Nanobody design against the Co2+/Mg2+ efflux protein ApaG

The target is the Co2+/Mg2+ efflux protein ApaG from a Marinimicrobia bacterium.

Target sequence: MKNNVIITVKSKYLADKSLPQKSYFLFSYKVNILNKRADSVRLISRYWNIIDGDGNNEDIYGPGVVGQQPWIKKNERFEYTSYCPLKTPIGKMGGAFQMTKDEIEFFDVPILHFELAANQELN

Starting nanobody, numbered sequentially along the chain: EVQLVESGGGLVQPGGSLRLSCTASGMNDDLYQFGWYRQAPGNQRELAATILIDDDTEYADSVKGRFTISRDKNTVYLQMNSLKPEDTAVYYCHLMILVRSPRFNNYWGQGTQVTVSS

Predicted structure:
Amino acid sequence: MKNNVIITVKSKYLADKSLPQKSYFLFSYKVNILNKRADSVRLISRYWNIIDGDGNNEDIYGPGVVGQQPWIKKNERFEYTSYCPLKTPIGKMGGAFQMTKDEIEFFDVPILHFELAANQELN
Amino acid sequence: EVQLVESGGGLVQPGGSLRLSCTASGMNDDLYQFGWYRQAPGNQRELAATILIDDDTEYADSVKGRFTISRDKNTVYLQMNSLKPEDTAVYYCHLMILVRSPRFNNYWGQGTQVTVSS
């Protein structure tokens, strides 16, 4: 763990909010950020790389998450849910959060790509 | 123009109840979620409860079992039971509207004061 900030993500396909016949597959993702550093860190901005099932690639940048730029204290967790529509029933997301301990020096905390997959009723 | 109008705050004794409401206007056929955040003096704004696009709900551990978030169309409510002095804060309505993947607009109400005091 290069930065001692641990990011885990759980995703869910939102079938009732998706329109497969119009190539619209909506996913939610819940992000949990655990600060294992000795100091507080502030989340400043987000970067997401989104790859759909056809290999189309999209890069998204924005300030904060869910309208916030939270400070996260030592051993504290910050958790939020957000959304990603895809044109295909499968794809992946990954990226980074830009963080700072002092609002002077900034560093990226990587988020390894995780899958977004629409579930089928096979049973 | 998206607008949020909050109400329902006030002064209440420990163990009492309050019900906050927030009415959103200016939304079209967008997908959106509501949340209630709170900010006590000297603290940053923190999540109390949220109701997601799929109507699933999430709560901060400090309010779980005492607070209930719900919505009816474009109005979100926060039922606050068994209130404690540590629940004293300004409560903000939060609206997040999905406009594009994974982009969204965030809107905040003006805040309503909740004071729990003997």

All structures and binding effects described here are computed predictions, and nothing has been measured.

Round 1. The starting nanobody takes Asp56Tyr in CDR2, with Leu98Met and Arg100Phe in CDR3. Asp56 forms a salt bridge with target Lys12, Leu98 grazes target Tyr24 and Leu26, and Arg100 has no lasting contact. Predicted affinity falls sharply, so the starting sequence remains the working design. Met98 reaches target Pro85, but neither new aromatic ring finds a partner, and binder Glu58 loses its hydrogen bond to target Thr81. Losing these polar links probably outweighs the added packing, though no single mutation can be blamed.

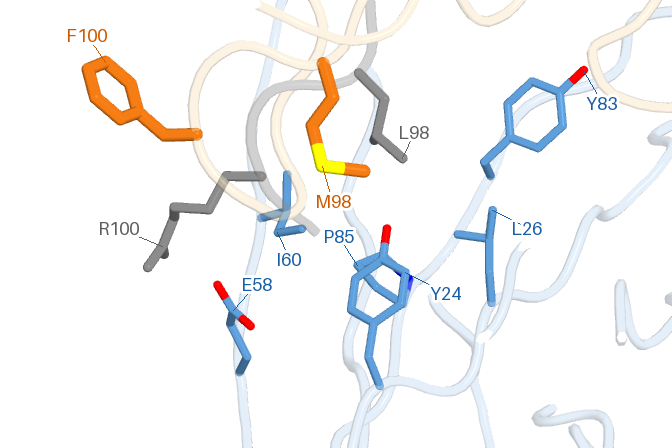
Leu98Met and Arg100Phe near target Tyr24, Leu26 and Pro85, with old side chains in gray, new ones in orange and target residues in blue. In every panel, a dashed line is a polar contact in that particular model; the text counts only contacts that most of the models share.

Round 2. Met96Phe and Leu98Phe put two rings into CDR3. Met96 rests against target Val66 and Tyr83, while Leu98 only skims Tyr24 and Leu26. The modelled interaction gets weaker, and both mutations are dropped. Phe96 keeps the same partners, Phe98 makes no stable contact, and the backbone hydrogen bond from framework Arg45 to target Gln68 disappears. Rigid rings may fit less comfortably here than the more adaptable methionine and leucine.

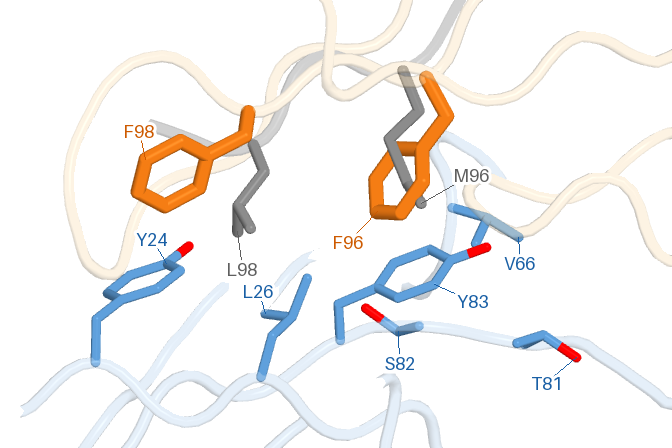
Met96Phe and Leu98Phe with target Tyr24, Leu26, Val66 and Tyr83.

Round 3. Asp56Glu lengthens the acid paired with target Lys12, while Arg100Asn and Ser101His alter CDR3. Arg100 has no regular partner, and Ser101 brushes target Glu58 and Pro85. Predicted affinity is essentially unchanged, and the working design stays as it is. Glu56 preserves the salt bridge, Asn100 remains unengaged, and His101 lies against target Cys84 and Pro85. Either acid seems able to serve Lys12, while the histidine's added contact brings no net gain in this combination.

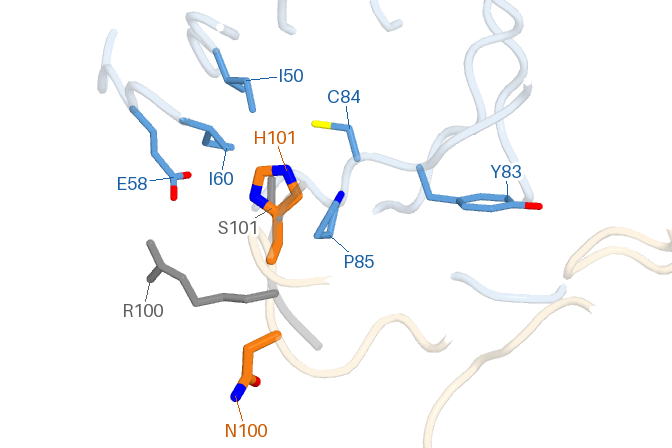
Ser101His and Arg100Asn with target Glu58, Cys84 and Pro85.

Round 4. Leu52Ile changes a single CDR2 residue that sits against target Thr81. This is predicted to diminish binding greatly, and leucine is retained. The variant cannot be placed reliably on the target, so its contacts offer no explanation. Isoleucine is the same size as leucine but branches closer to the backbone, which suggests that shape matters here as well as hydrophobicity.

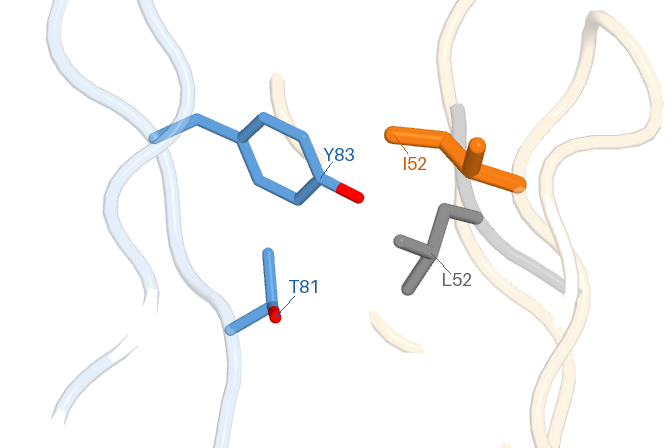
Leu52Ile laid onto the earlier design's pose, beside target Thr81 and Tyr83.

Round 5. Asp54Trp replaces a CDR2 acid that pairs with target Lys12 and touches Leu14. The mutation is predicted to destabilize the complex severely and is discarded. Tryptophan spreads across target Leu14, Ser28 and Tyr83, but the salt bridge is gone, as is the hydrogen bond from binder Glu58 to target Thr81. Broader packing appears to be a poor substitute for a small, negatively charged residue next to this lysine.

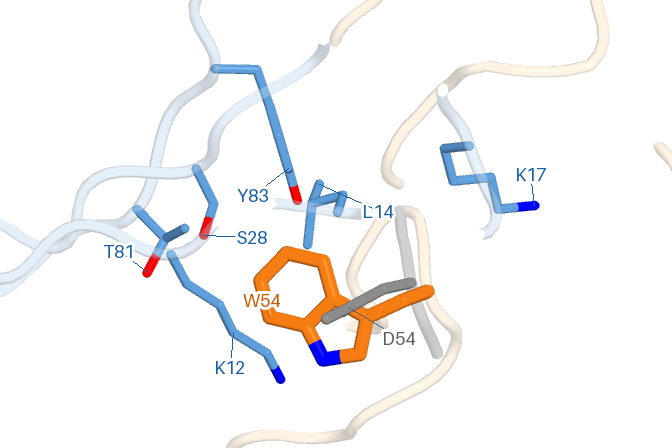
Asp54Trp among target Lys12, Leu14, Ser28 and Tyr83.

Round 6. Leu52His, Ile53Trp and Asp54His rewrite a stretch of CDR2. Leu52 contacts target Thr81, and Asp54 engages target Lys12 and Leu14. Between them, Ile53 leans on target Lys17 and Tyr83 and hydrogen-bonds to that tyrosine through its backbone. The modelled interaction gets much weaker, and the working design stands. No dependable binding orientation emerges, so the cause is uncertain. Three adjacent rings may crowd the loop, and the acid at position 54 is lost again.

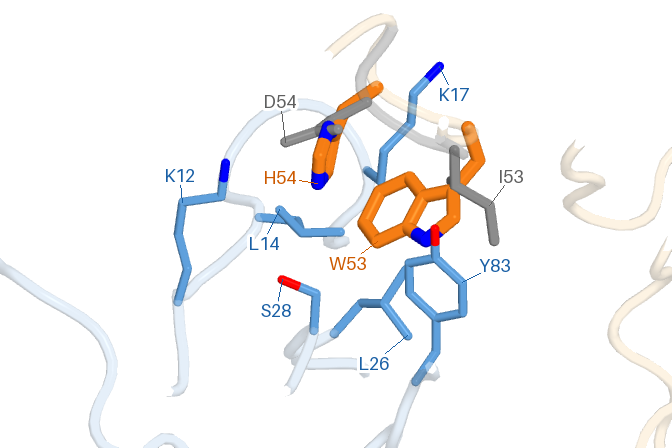
Ile53Trp and Asp54His laid onto the earlier design's pose, with target Lys12, Leu14, Lys17 and Tyr83.

Round 7. Arg100Gly and Pro102Ala shrink two CDR3 residues. Arg100 holds no steady contact, whereas Pro102 sits on target Ile50 and Ile60. Predicted affinity rises, and both mutations enter the working design. Gly100 only grazes target Pro85, but Ala102 settles against target Trp48, and its backbone hydrogen-bonds to target Arg46 and to the backbone of Tyr83. Binder Phe104 also gains contact with target Ser82. Proline restricts the backbone and lacks an amide hydrogen, so replacing it, with a flexible glycine nearby, plausibly lets the loop pair with the target strand. The two contributions cannot be separated.

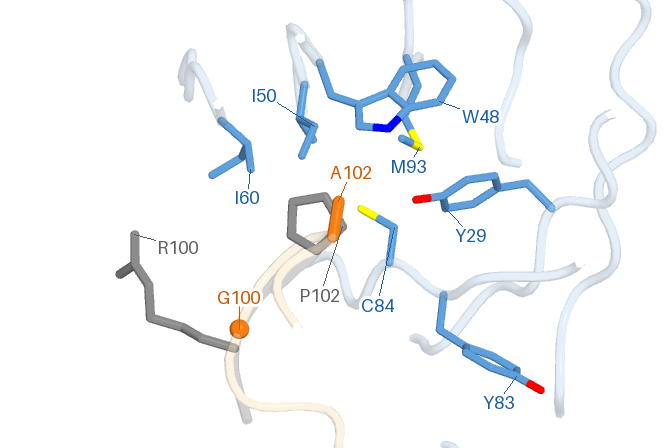
Pro102Ala and Arg100Gly with target Trp48, Ile50, Ile60 and Tyr83.

Round 8. Asn106Gly removes a CDR3 side chain that lies against target Gly67 and hydrogen-bonds to its backbone. The change is predicted to diminish binding, so asparagine stays. Gly106 has no lasting contact. Framework Tyr37 gains a hydrogen bond to target Gln68, but binder Arg45 loses its bond to that residue and Trp108 no longer packs against it. Binder Ser101 also loses its bond to the backbone of target Pro85. The asparagine probably helps seat CDR3 and the neighbouring framework against this target loop.

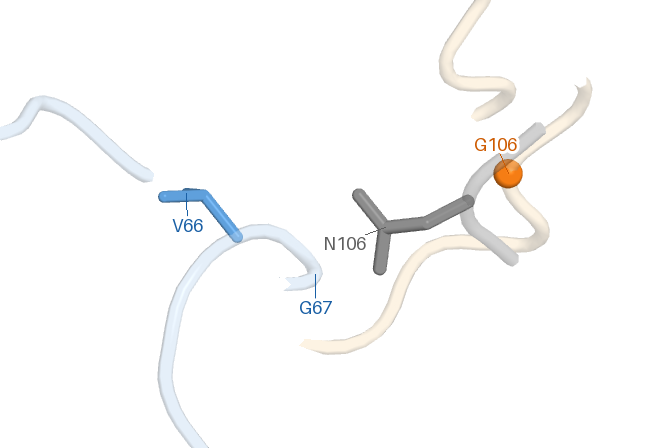
Asn106Gly beside target Val66 and Gly67.

Round 9. Ser101Lys places a long, positively charged side chain in CDR3. In the working design, Ser101 hydrogen-bonds to target Glu58 and to the backbone of Pro85. The mutation is predicted to stabilize the complex and is carried forward. Lys101 forms a salt bridge with target Glu58 while running along Ile50, Cys84 and Pro85. Lysine likely suits this site because its hydrocarbon stem can cover nonpolar surface while its charged tip meets the acid.

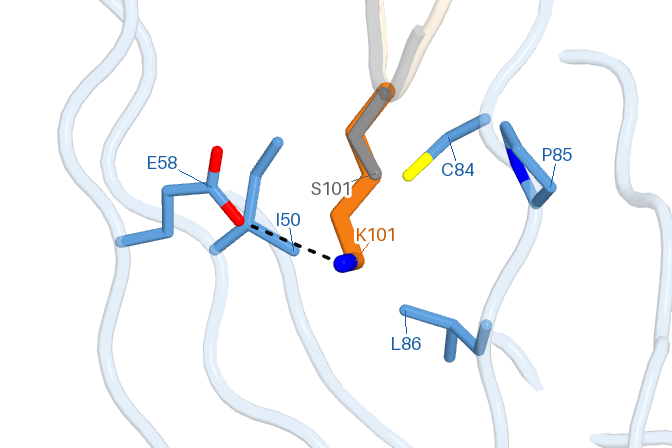
Ser101Lys with target Ile50, Glu58, Cys84 and Pro85.

Round 10. Tyr32Phe in CDR1 and Asp55Gly in CDR2 alter residues with no consistent target contact. Predicted binding holds about level, and neither is adopted. The replacements also stay clear of the target. Nearby, binder Asp30 gains a salt bridge with target Lys17, and binder Leu31 rests against the same lysine, without evident benefit.

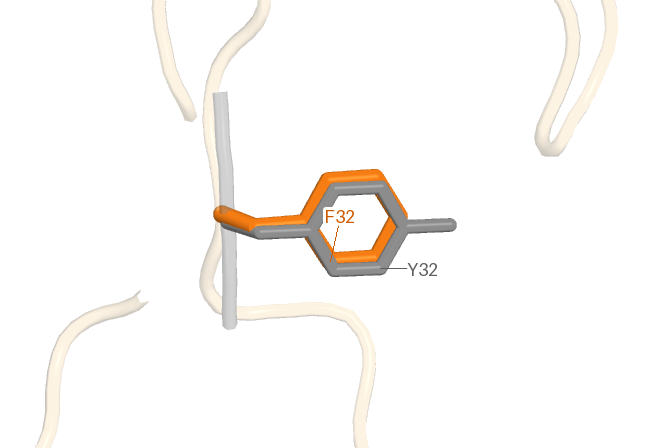
Tyr32Phe, with no target residue near enough to be drawn.

Round 11. Ile53Glu and Asp56Tyr in CDR2 accompany Phe104Tyr in CDR3. Ile53 packs against target Lys17 and Tyr83, with a backbone hydrogen bond to the latter. Asp56 at this stage only brushes target Lys12, and Phe104 contacts target Ser82 and Tyr83. Predicted affinity falls steeply, and the set is rejected. Glu53 makes a salt bridge with Lys17 but gives up both links to Tyr83, Tyr56 lies against Lys12, and Tyr104 keeps only Ser82. Other contacts rearrange: binder Met96, for example, trades target Val66 for Ser82, and binder Arg45 loses its bond to target Gln68. Disturbed packing around Tyr83 is a plausible cause, though the mutations are not tested separately.

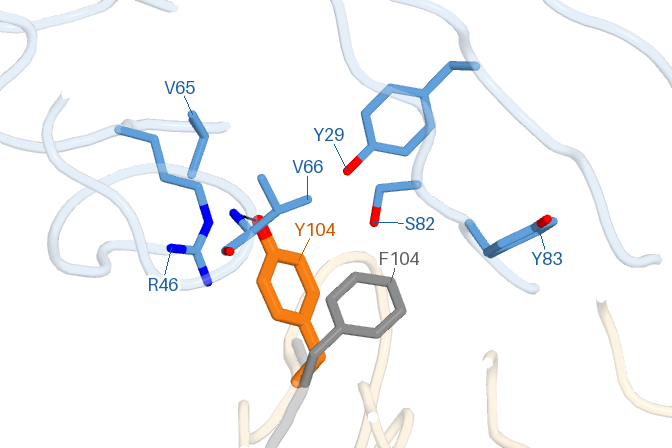
Phe104Tyr with target Val66, Ser82 and Tyr83.

Round 12. Asp55Gly, this time alone, removes a CDR2 acid that has no regular target partner. The modelled interaction is about as strong as before, and the working design keeps aspartate. Gly55 is likewise unengaged, although binder Asp30 pairs with target Lys17 and binder Asn106 bonds to the backbone of target Gly67. Unlike its neighbour Asp54, this acid appears dispensable.

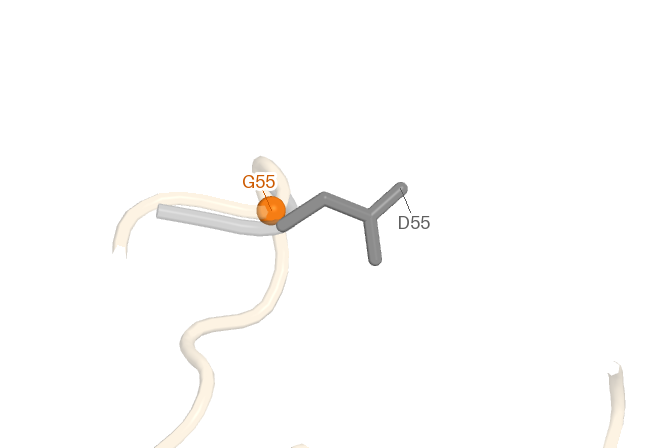
Asp55Gly, with no target residue within drawing distance.

Round 13. Phe34Met in CDR1 joins Arg103Gln and Phe104Ala in CDR3. Phe34 makes no sustained target contact, Arg103 rests on target Ile60, and Phe104 touches target Ser82 and Tyr83. Together they are predicted to boost binding, and all three pass into the working design. Gln103 keeps the Ile60 contact, while Met34 and Ala104 have no steady partners. Elsewhere, binder Ala102 reaches target Tyr29, binder Met96 reaches target Ser82, and binder Asp30 pairs with target Lys17. Removing the ring at position 104 may let CDR3 settle closer, but either companion mutation could contribute. The Asp30 bridge is unlikely to be the whole explanation, since it also appears in rounds 10 and 12.

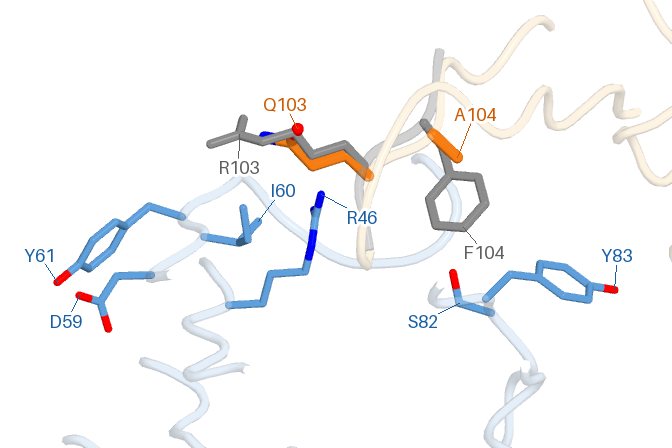
Arg103Gln and Phe104Ala with target Arg46, Ile60, Ser82 and Tyr83.

Round 14. Leu52Phe and Ile53Val in CDR2 are combined with Ala102Val in CDR3. Leu52 touches target Thr81, and Ile53 engages target Lys17 and Tyr83. Ala102 sits against target Tyr29 and Trp48, with backbone bonds to Arg46 and Tyr83. Predicted affinity falls, and none is kept. All three replacements preserve those contacts, and Val102 adds target Ile50, Ile60, Cys84 and Met93. However, binder Glu58 loses its bond to target Thr81 and lies near the like-charged target Glu79, while binder Asp30 loses its salt bridge. The bulkier Phe52 may displace its neighbours, or valine may overfill its site despite the extra contacts.

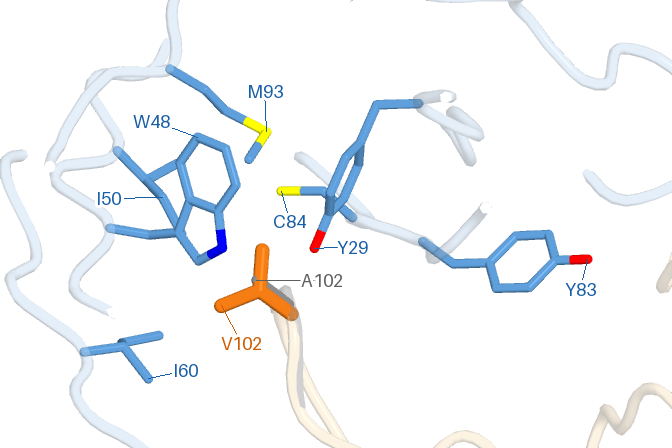
Ala102Val among target Tyr29, Trp48, Ile50, Ile60, Cys84 and Met93.

Round 15. Glu58Asp shortens the binder's CDR2 acid that pairs with target Lys30 and hydrogen-bonds to Thr81. There is little change in predicted affinity, and glutamate is retained. Asp58 keeps the salt bridge without the hydrogen bond. That bond therefore seems a minor contributor, and its loss alone probably does not explain rounds 1, 5 or 14.

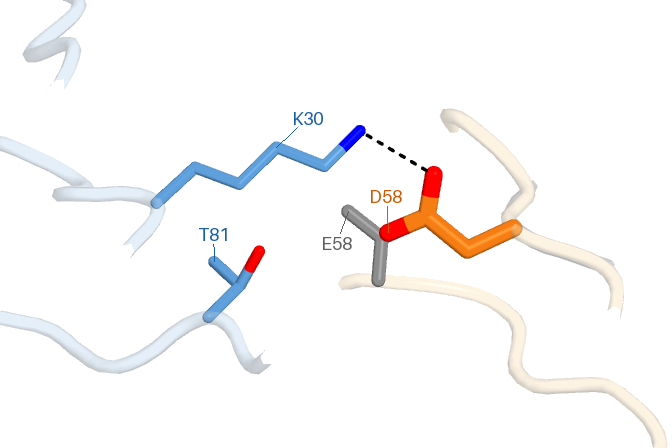
Binder Glu58Asp beside target Lys30 and Thr81.

Round 16. Leu52Pro in CDR2 comes with Ala102Gly and Asn106Leu in CDR3. On the target, Leu52 contacts Thr81, Ala102 engages Tyr29, Trp48, Arg46 and Tyr83, and Asn106 lies along Val66 and Gly67. The combination is predicted to destabilize the complex greatly and is set aside. The nanobody shifts position: Pro52 still touches target Thr81, but Gly102 now bonds to target Tyr29, Ser82 and Val66, and Leu106 lies on target Gly67 and Gln68. Binder Gln33 leaves target Tyr83 for the backbone of Thr81. Stiffening one loop while loosening another may undo the fit, although the individual effects are unresolved.

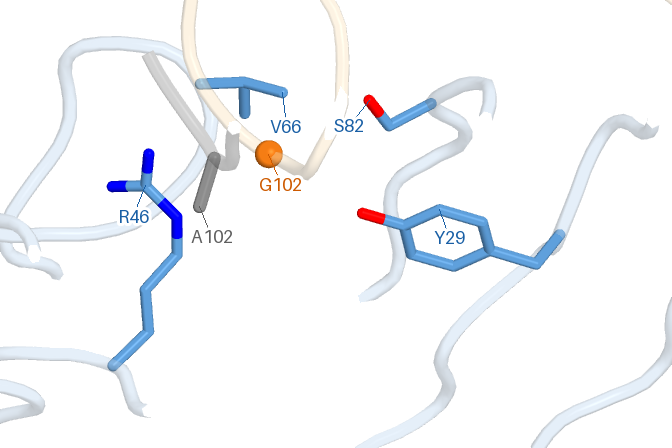
Ala102Gly with the old binder laid onto the new pose, near target Tyr29, Arg46, Val66 and Ser82.

The best design overall is the one from round 13, carrying Phe34Met, Arg100Gly, Ser101Lys, Pro102Ala, Arg103Gln and Phe104Ala. Its predicted affinity is far above that of the starting nanobody, and its interface is modelled with confidence.

Final sequence: EVQLVESGGGLVQPGGSLRLSCTASGMNDDLYQMGWYRQAPGNQRELAATILIDDDTEYADSVKGRFTISRDKNTVYLQMNSLKPEDTAVYYCHLMILVGKAQANNYWGQGTQVTVSS

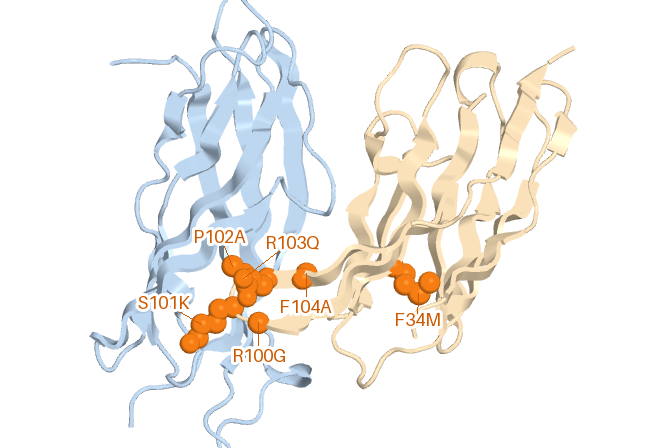
The whole final complex, with the target in pale blue, the binder in pale orange and side chains that differ from the start as orange spheres.

The predictions favor a compact CDR3 whose backbone can pair with the target strand at Tyr83. Alanine at binder position 102 permits this while contacting target Tyr29 and Trp48. Small residues at 100 and 104 accompany the gains, though none of these three is tested alone. The clearest individual gain is Lys101, which combines nonpolar packing with a salt bridge to target Glu58. Asn106 is worth keeping against the target's Val66 to Gln68 loop, which framework Tyr37, Arg45 and Trp108 also hold.

In CDR2, the models favor leucine at 52 and an aliphatic residue at 53, where isoleucine joins binder Gln33, Met96 and Leu98 around target Tyr83. They also favor acids facing the target's lysines, above all Asp54 at Lys12. Either acid appears tolerated at binder positions 56 and 58, opposite target Lys12 and Lys30. The predictions argue against replacing Leu52, trading the lysine-facing acids for aromatic rings, placing phenylalanine at both 96 and 98, or stripping the side chain from 106. Added contact area does not reliably raise predicted affinity on this target, particularly when existing polar links are lost along the way.